The target was prephenate dehydratase from Cytophagia.

Target sequence: MTELGLLGPENTYHDMARQKFLPNVSHVLFHSFDDVFKALKEKRIKKALIAIKNNTSGLVGDNLERIKTSGHRILEQFELPIHLCLGSFKAANIESIKKIYSHPMAIKETKKFFVKYSHITFISSTSTVSAIHELKNNREKNSGVIASKEAIEANDLMLLSENIEDNSTNSTTFALVENA

Starting minibinder: MTDEELKQIVIEFLKERYSDFEIFDYDGPILFPPYKPKEEDDKSDKKIIIAMYELDKKERKLTKIIN

Folding the sequences together gives this model.
């Protein structure tokens, strides 16, 4: 039985929270919250690390309610500062960017930065990491992503602008959950 | 009026104006990004956001936050 389960892939905010708060714990990454909750219920993992709230965006899905109604116990809560950055290909500049990929929540959390760039088209992605993959697959020189610094740098993209989030205290609360 | 009734009113408002949108329903604000209408022969999976609405359930206020 693995000690910890969480939503993947690597370098998403769940994995960043794990790296920061639970760095020496064996872990497995899942493709969905449904799979995390199933694994916890089936005791394939001892604990789960689950995002429950962001102070800008509100509750993360129905995760908190699912924890409460499942008989699971919250052992700890961790706050991870969420800093969003604009990334693109080498030699890009923001004036040339015409399309930006990201999750709608990340786009909402950075809307003030983009007020002066009204020419930009936003493309919805299922996650900020998926947005990076979509950017790289499309190979469009005039495209960018909104994602973490860590995810942008891990994917060999250039940081065009750092910390573009509207709220400088932007943070997500993660719950460490155990099957009771 | 319940939060679900309010959400349904917003859904009907958006249906009158847009052919496609998603709902990101949180205990805080609900986001509604309308997408560009898909052309008949367009096989792309891209979801181009043409607007974004935010519903503040507490204030019962709908705001267009991306144009």

All structures and binding effects here were computed, not measured.

The first variant made two loop swaps, F24W and K46S, in the starting design, the initial baseline. Phe24 had rested on target His103 and Pro104. Lys46 had hydrogen-bonded to target Tyr101, touched Ile123 and formed a salt bridge with Glu140, near the like-charged Lys99. The prediction was that the pair weakened binding. Trp24 kept both partners, but Ser46 only grazed the target, probably too short to replace lysine's polar bonds.

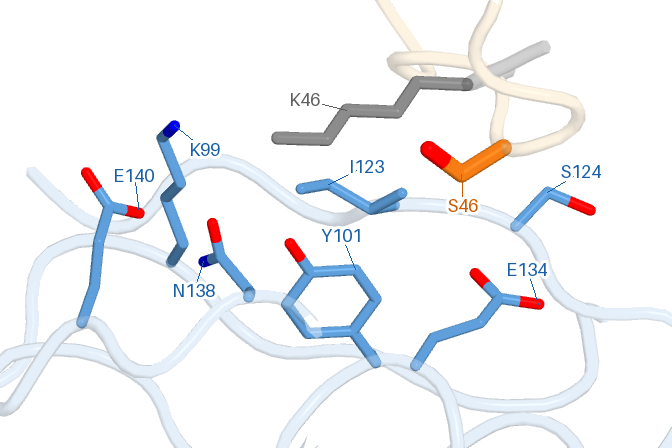
K46S near target Lys99, Tyr101, Ile123 and Glu140, with the old side chain gray, the new one orange and target residues blue. Only one of the repeated predictions is pictured each time, with dashes for its possible hydrogen bonds; some don't hold up in repeat predictions, and the text doesn't count them.

E12D and L14V shortened two residues in the binder's first helix, neither in steady contact with the target. The modelled hold was far weaker. No reliable pose emerged, and interface contacts did not explain why; the helix may have been destabilized.

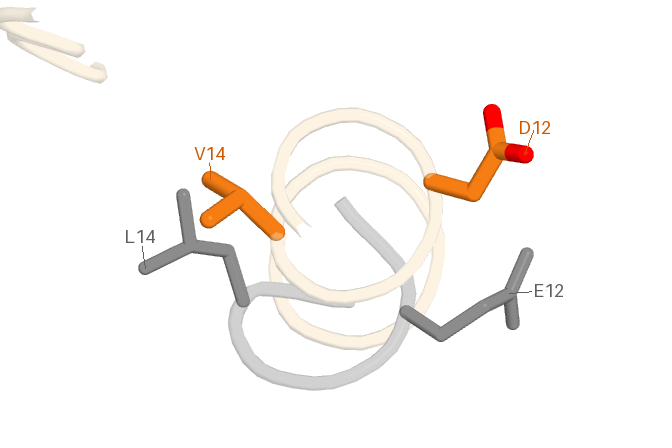
E12D and L14V, with no target residue near enough to draw.

Y26T and G28Q altered a binder loop where Tyr26 had lain against target Leu59, Val60 and Met105, while Gly28 had no lasting partner. With these swaps, the binder was expected to bind much worse. It could not be placed confidently, perhaps because of lost packing or a changed loop shape.

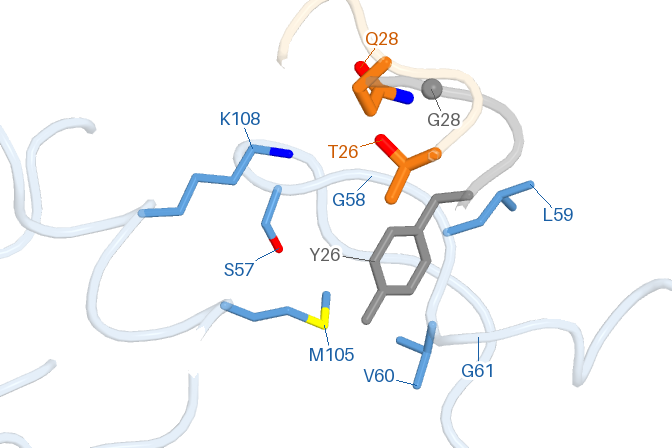
Y26T and G28Q beside target Ser57, Leu59, Val60 and Met105.

F24V trimmed the binder's loop residue on target His103 and Pro104, and E54D shortened its second-strand salt bridge partner for target Lys108. Modelled in complex, this variant seemed a far weaker binder. Its position was uncertain, and either shorter side chain might have fallen out of reach.

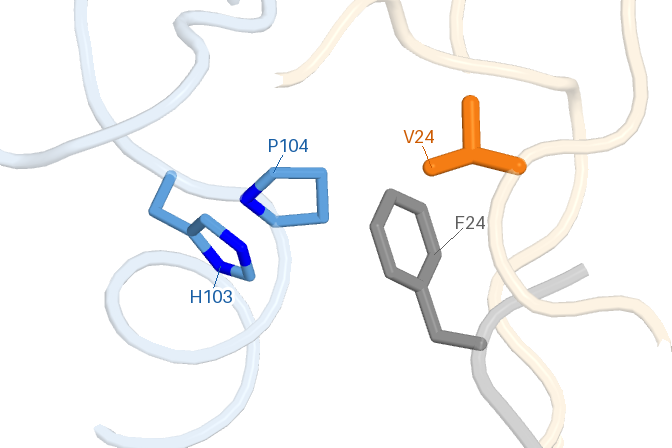
F24V laid onto the baseline pose, with target His103 and Pro104.

K46A removed the loop lysine bonded to target Tyr101 and Glu140, while I66S replaced a third-strand residue that skimmed target Ile107 and Phe122. The calculation suggested sharply weakened binding. No dependable complex formed. Both variants lacking Lys46 had lost ground, hinting that its bonds mattered, though neither isolated it.

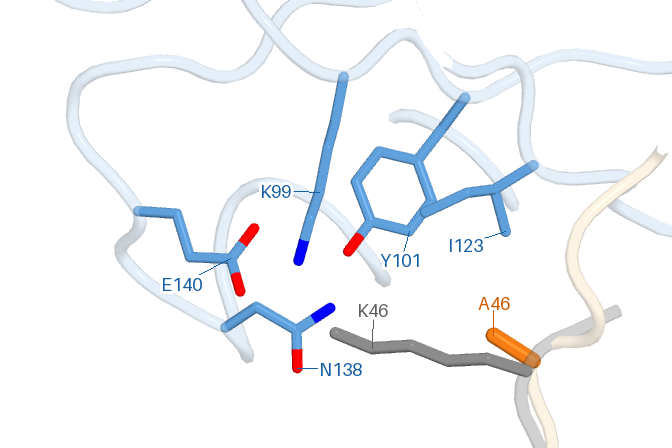
K46A laid onto the baseline pose, with target Tyr101, Ile123 and Glu140.

E22K reversed a loop charge at the fringe of target Ser124, and I65R replaced a third-strand isoleucine lying against target Lys108 and Lys111. The predicted grip was much weaker. The pose was unresolved; arginine beside two lysines could have caused repulsion.

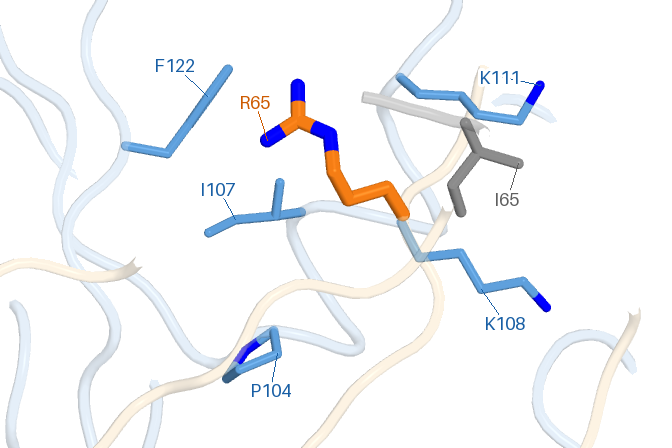
I65R laid onto the baseline pose, with target Lys108 and Lys111.

Y18F changed a loop residue with no steady target partner, and I65L reshaped the side chain on target Lys108 and Lys111. Once both were made, the binder was computed to bind far worse. Phe18 still had no partner, and Leu65 retained only target Lys111. That small change hardly explained so large a drop.

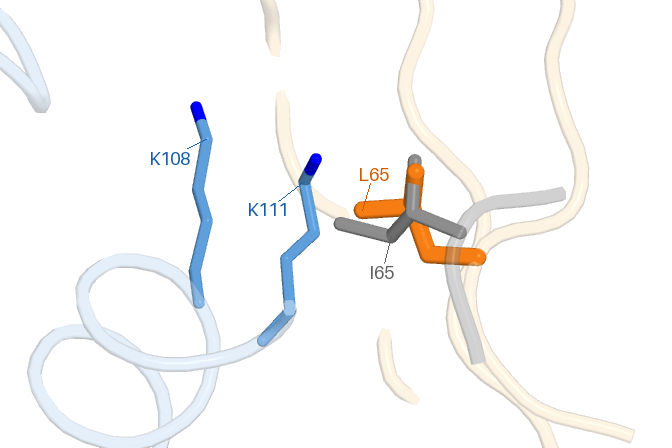
I65L beside target Lys108 and Lys111.

D27W enlarged the loop residue touching target Leu59, and I65D put an acid at the position facing target Lys108 and Lys111. This variant appeared a much weaker binder in the model. No trustworthy pose was found. Despite its complementary charge, aspartate may have been a poor partner for the lysines' hydrocarbon stems, or tryptophan may have disturbed the loop.

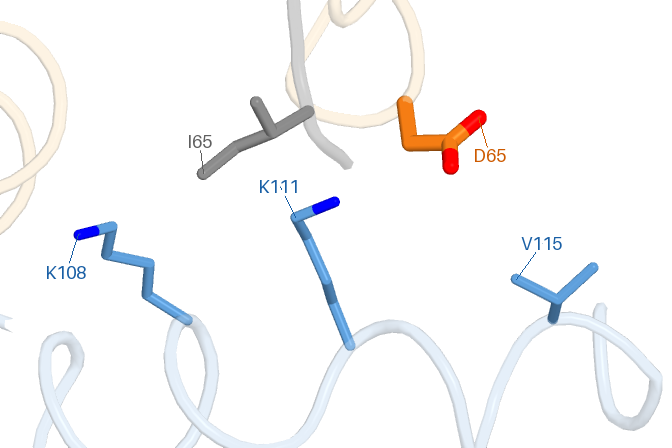
I65D laid onto the baseline pose, with target Lys108, Lys111 and Val115.

D27T changed the same neighbor of target Leu59, alongside I49E in another loop. Ile49 had shared a backbone hydrogen bond with target Phe122 and nestled against it and Ser124. The forecast was a steep loss of binding. Placement was unreliable, possibly because a charge suited that aromatic patch poorly.

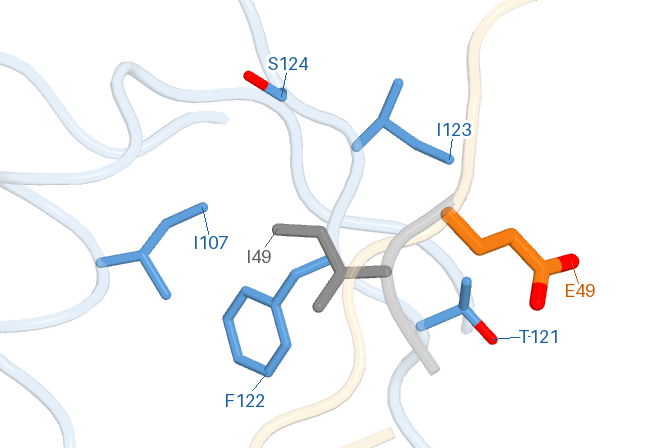
I49E beside target Ile107, Phe122 and Ser124.

F24L and I65L put leucines at the loop site on target His103 and Pro104 and the strand site on target Lys108 and Lys111. The computed hold was far weaker. The binder found no convincing position. Since tryptophan had preserved the contacts of Phe24, while the valine and leucine variants lost the pose, an aromatic ring plausibly mattered there.

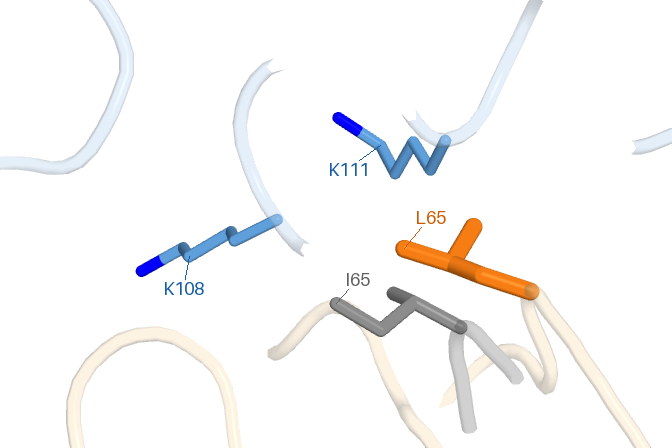
I65L with target Lys108 and Lys111.

D27L replaced the loop aspartate on target Leu59, and I66F enlarged the strand residue brushing target Ile107 and Phe122. With both in place, the binder was predicted to bind much worse. No firm pose was available to explain this, although every variant replacing Asp27 had fared badly.

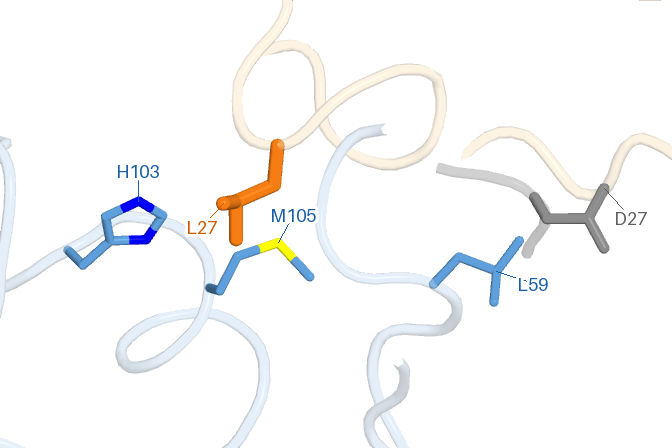
D27L laid onto the baseline pose, with target Leu59, His103 and Met105.

P29F replaced a first-strand proline that grazed target Ser57 and Lys108, together with I65L at the site on target Lys108 and Lys111. Modelled with the target, this variant seemed a far stronger binder, and it became the baseline. Phe29 lay against target Ser57, Met105 and Lys108, and Leu65 kept both lysines. Binder Asp27 gained a backbone hydrogen bond with target Ser57 and contact with Gly58, while binder Tyr26 left target Leu59. Because I65L had also appeared in two losing variants, P29F was the likelier cause, though it was never tested alone. Replacing rigid proline may have let the neighboring backbone settle against the target while the ring added packing.

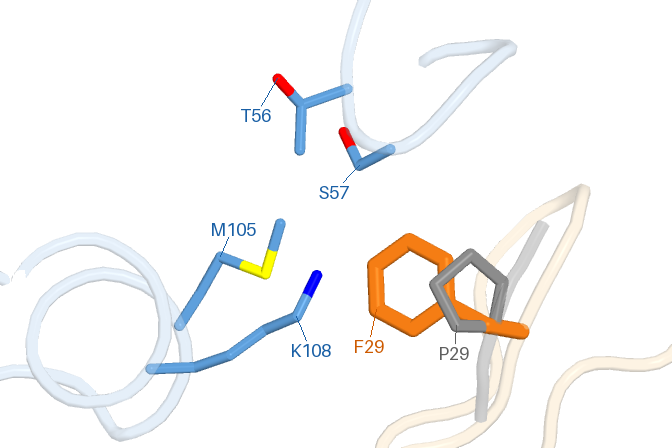
P29F among target Thr56, Ser57, Met105 and Lys108.

F29T and Y35S removed two first-strand rings: Phe29 from target Ser57, Met105 and Lys108, and Tyr35 from its hydrogen bond and packing with target Ser124. The prediction was that binding weakened greatly. The complex was poorly defined, and small polar side chains probably could not cover the same surface.

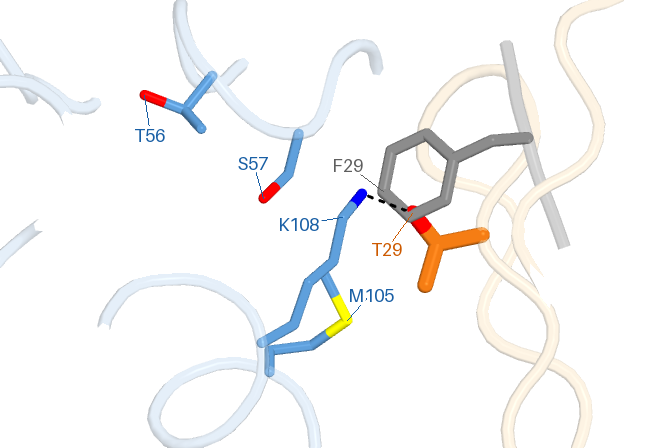
F29T beside target Thr56, Ser57, Met105 and Lys108.

F29Y added a hydroxyl to that same Phe29 ring, and M52I branched a second-strand residue touching target Pro104, Ile107 and Lys108. The modelled grip was much weaker. Tyr29 kept the ring's partners, but Ile52 missed target Lys108, and binder Asp27 lost its backbone bond to target Ser57. Either methionine's lost reach or the added hydroxyl could have shifted the fit.

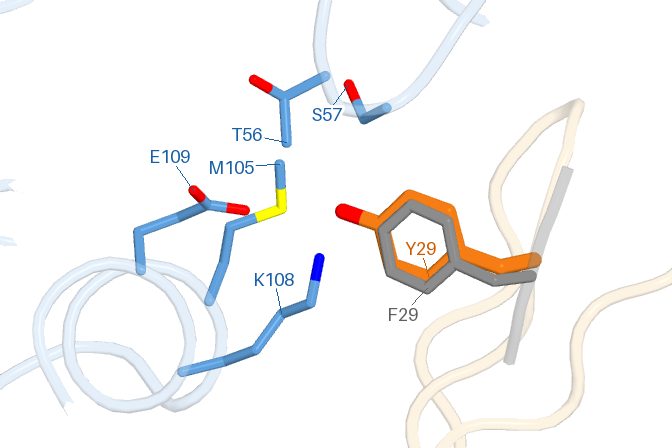
F29Y beside target Ser57, Met105, Lys108 and Glu109.

G28K replaced a loop glycine lightly touching target Ser57, and P34V changed a first-strand proline without steady target contact. With these swaps, the binder was expected to bind better, and both entered the baseline. Lys28 hydrogen-bonded to the backbone of target Asn55, paired backbones with Ser57, and leaned on Ser57 and Gly58. Binder Asp27 gained a hydrogen bond to the backbone of target Leu59, while binder Phe29 and Ile66 settled against target Thr56 and Phe122, respectively. Closer pairing along this stretch probably helped, though Val34, still without a target partner, could have contributed indirectly.

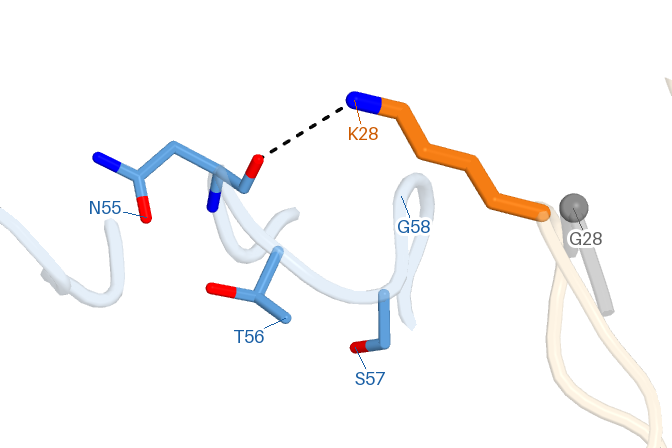
G28K along target Asn55, Thr56, Ser57 and Gly58.

K28A shortened the loop lysine on target Asn55, Ser57 and Gly58, and F29L removed the adjacent ring from target Thr56, Ser57, Met105 and Lys108. In the model, this variant seemed about as good a binder, and the baseline stayed. Ala28 kept its backbone bond and packing with target Ser57, while Leu29 touched only target Thr56. Backbone pairing therefore appeared more important than either large side chain.

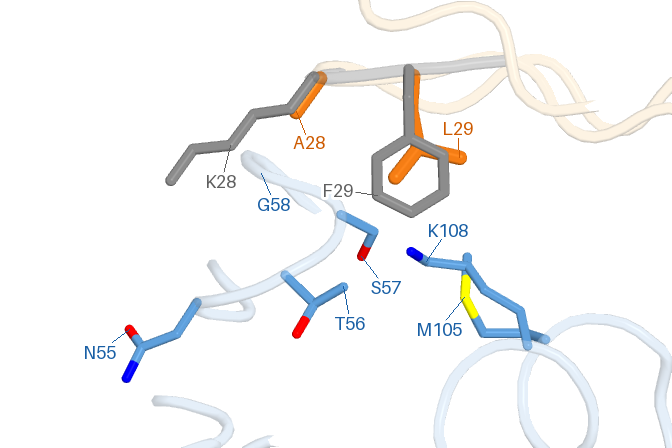
K28A and F29L near target Asn55, Thr56, Ser57 and Met105.

S19T changed a loop residue with no steady target contact, and Y26E replaced the loop tyrosine now resting on target Ser57 and Met105. The calculation left binding essentially unchanged, and neither swap was kept. Thr19 stayed unengaged, Glu26 retained both partners, and binder Glu54 added packing against target Lys108. A ring at position 26 was apparently unnecessary in this baseline.

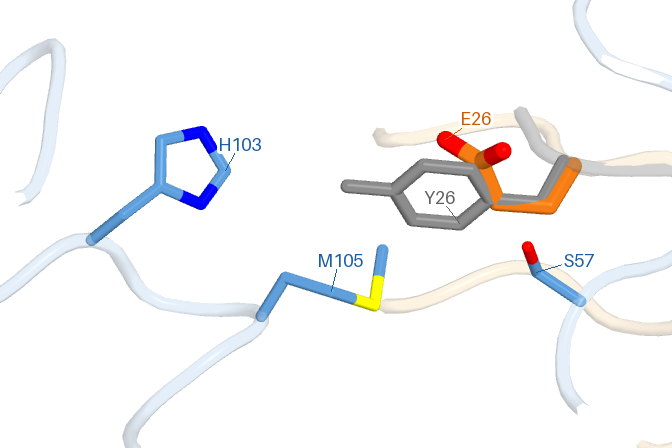
Y26E beside target Ser57, His103 and Met105.

The best design carried G28K, P29F, P34V and I65L. It had a confidently modelled interface and was predicted to bind far better than the start.

Final sequence: MTDEELKQIVIEFLKERYSDFEIFDYDKFILFPVYKPKEEDDKSDKKIIIAMYELDKKERKLTKLIN

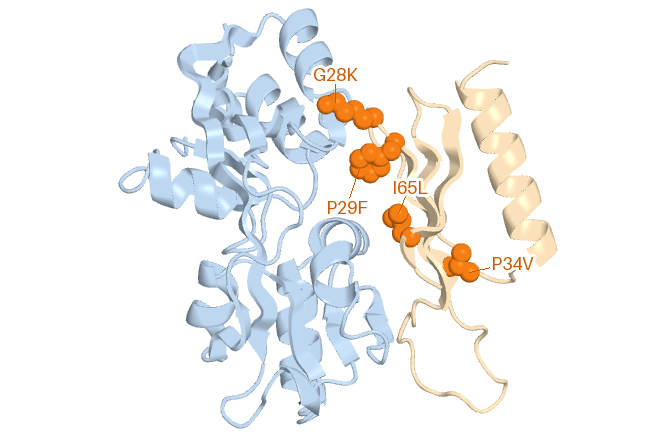
The whole final complex, with the target pale blue, the binder pale orange and side chains differing from the start as orange spheres.

The predictions favored a binder whose residues 27 to 29 ran along target Asn55 to Leu59, pairing backbones at Ser57. Asp27 was best retained, followed by Lys28 and Phe29, although alanine and leucine together served about as well. They also favored an aromatic residue at binder position 24 on target His103 and Pro104, and nonpolar Leu31, Pro33, Met52 and Leu65 over the target helix from Pro104 to Lys111, with binder Glu54 bridging to target Lys108. Along the target strand from Phe122 to Ser124, the preferred design kept backbone bonds from Lys47 and Ile49, hydrophobic packing from Ile49 and Ile66, and a hydrogen bond from Tyr35. Its long, positive Lys46 reached target Tyr101 and Glu140.

The predictions disfavored variants with charges at binder positions 49 or 65, shorter side chains at 24, 35, 46, 52 or 54, or trimmed residues in the first helix. Since all swaps came in pairs, each single-position preference remained an inference.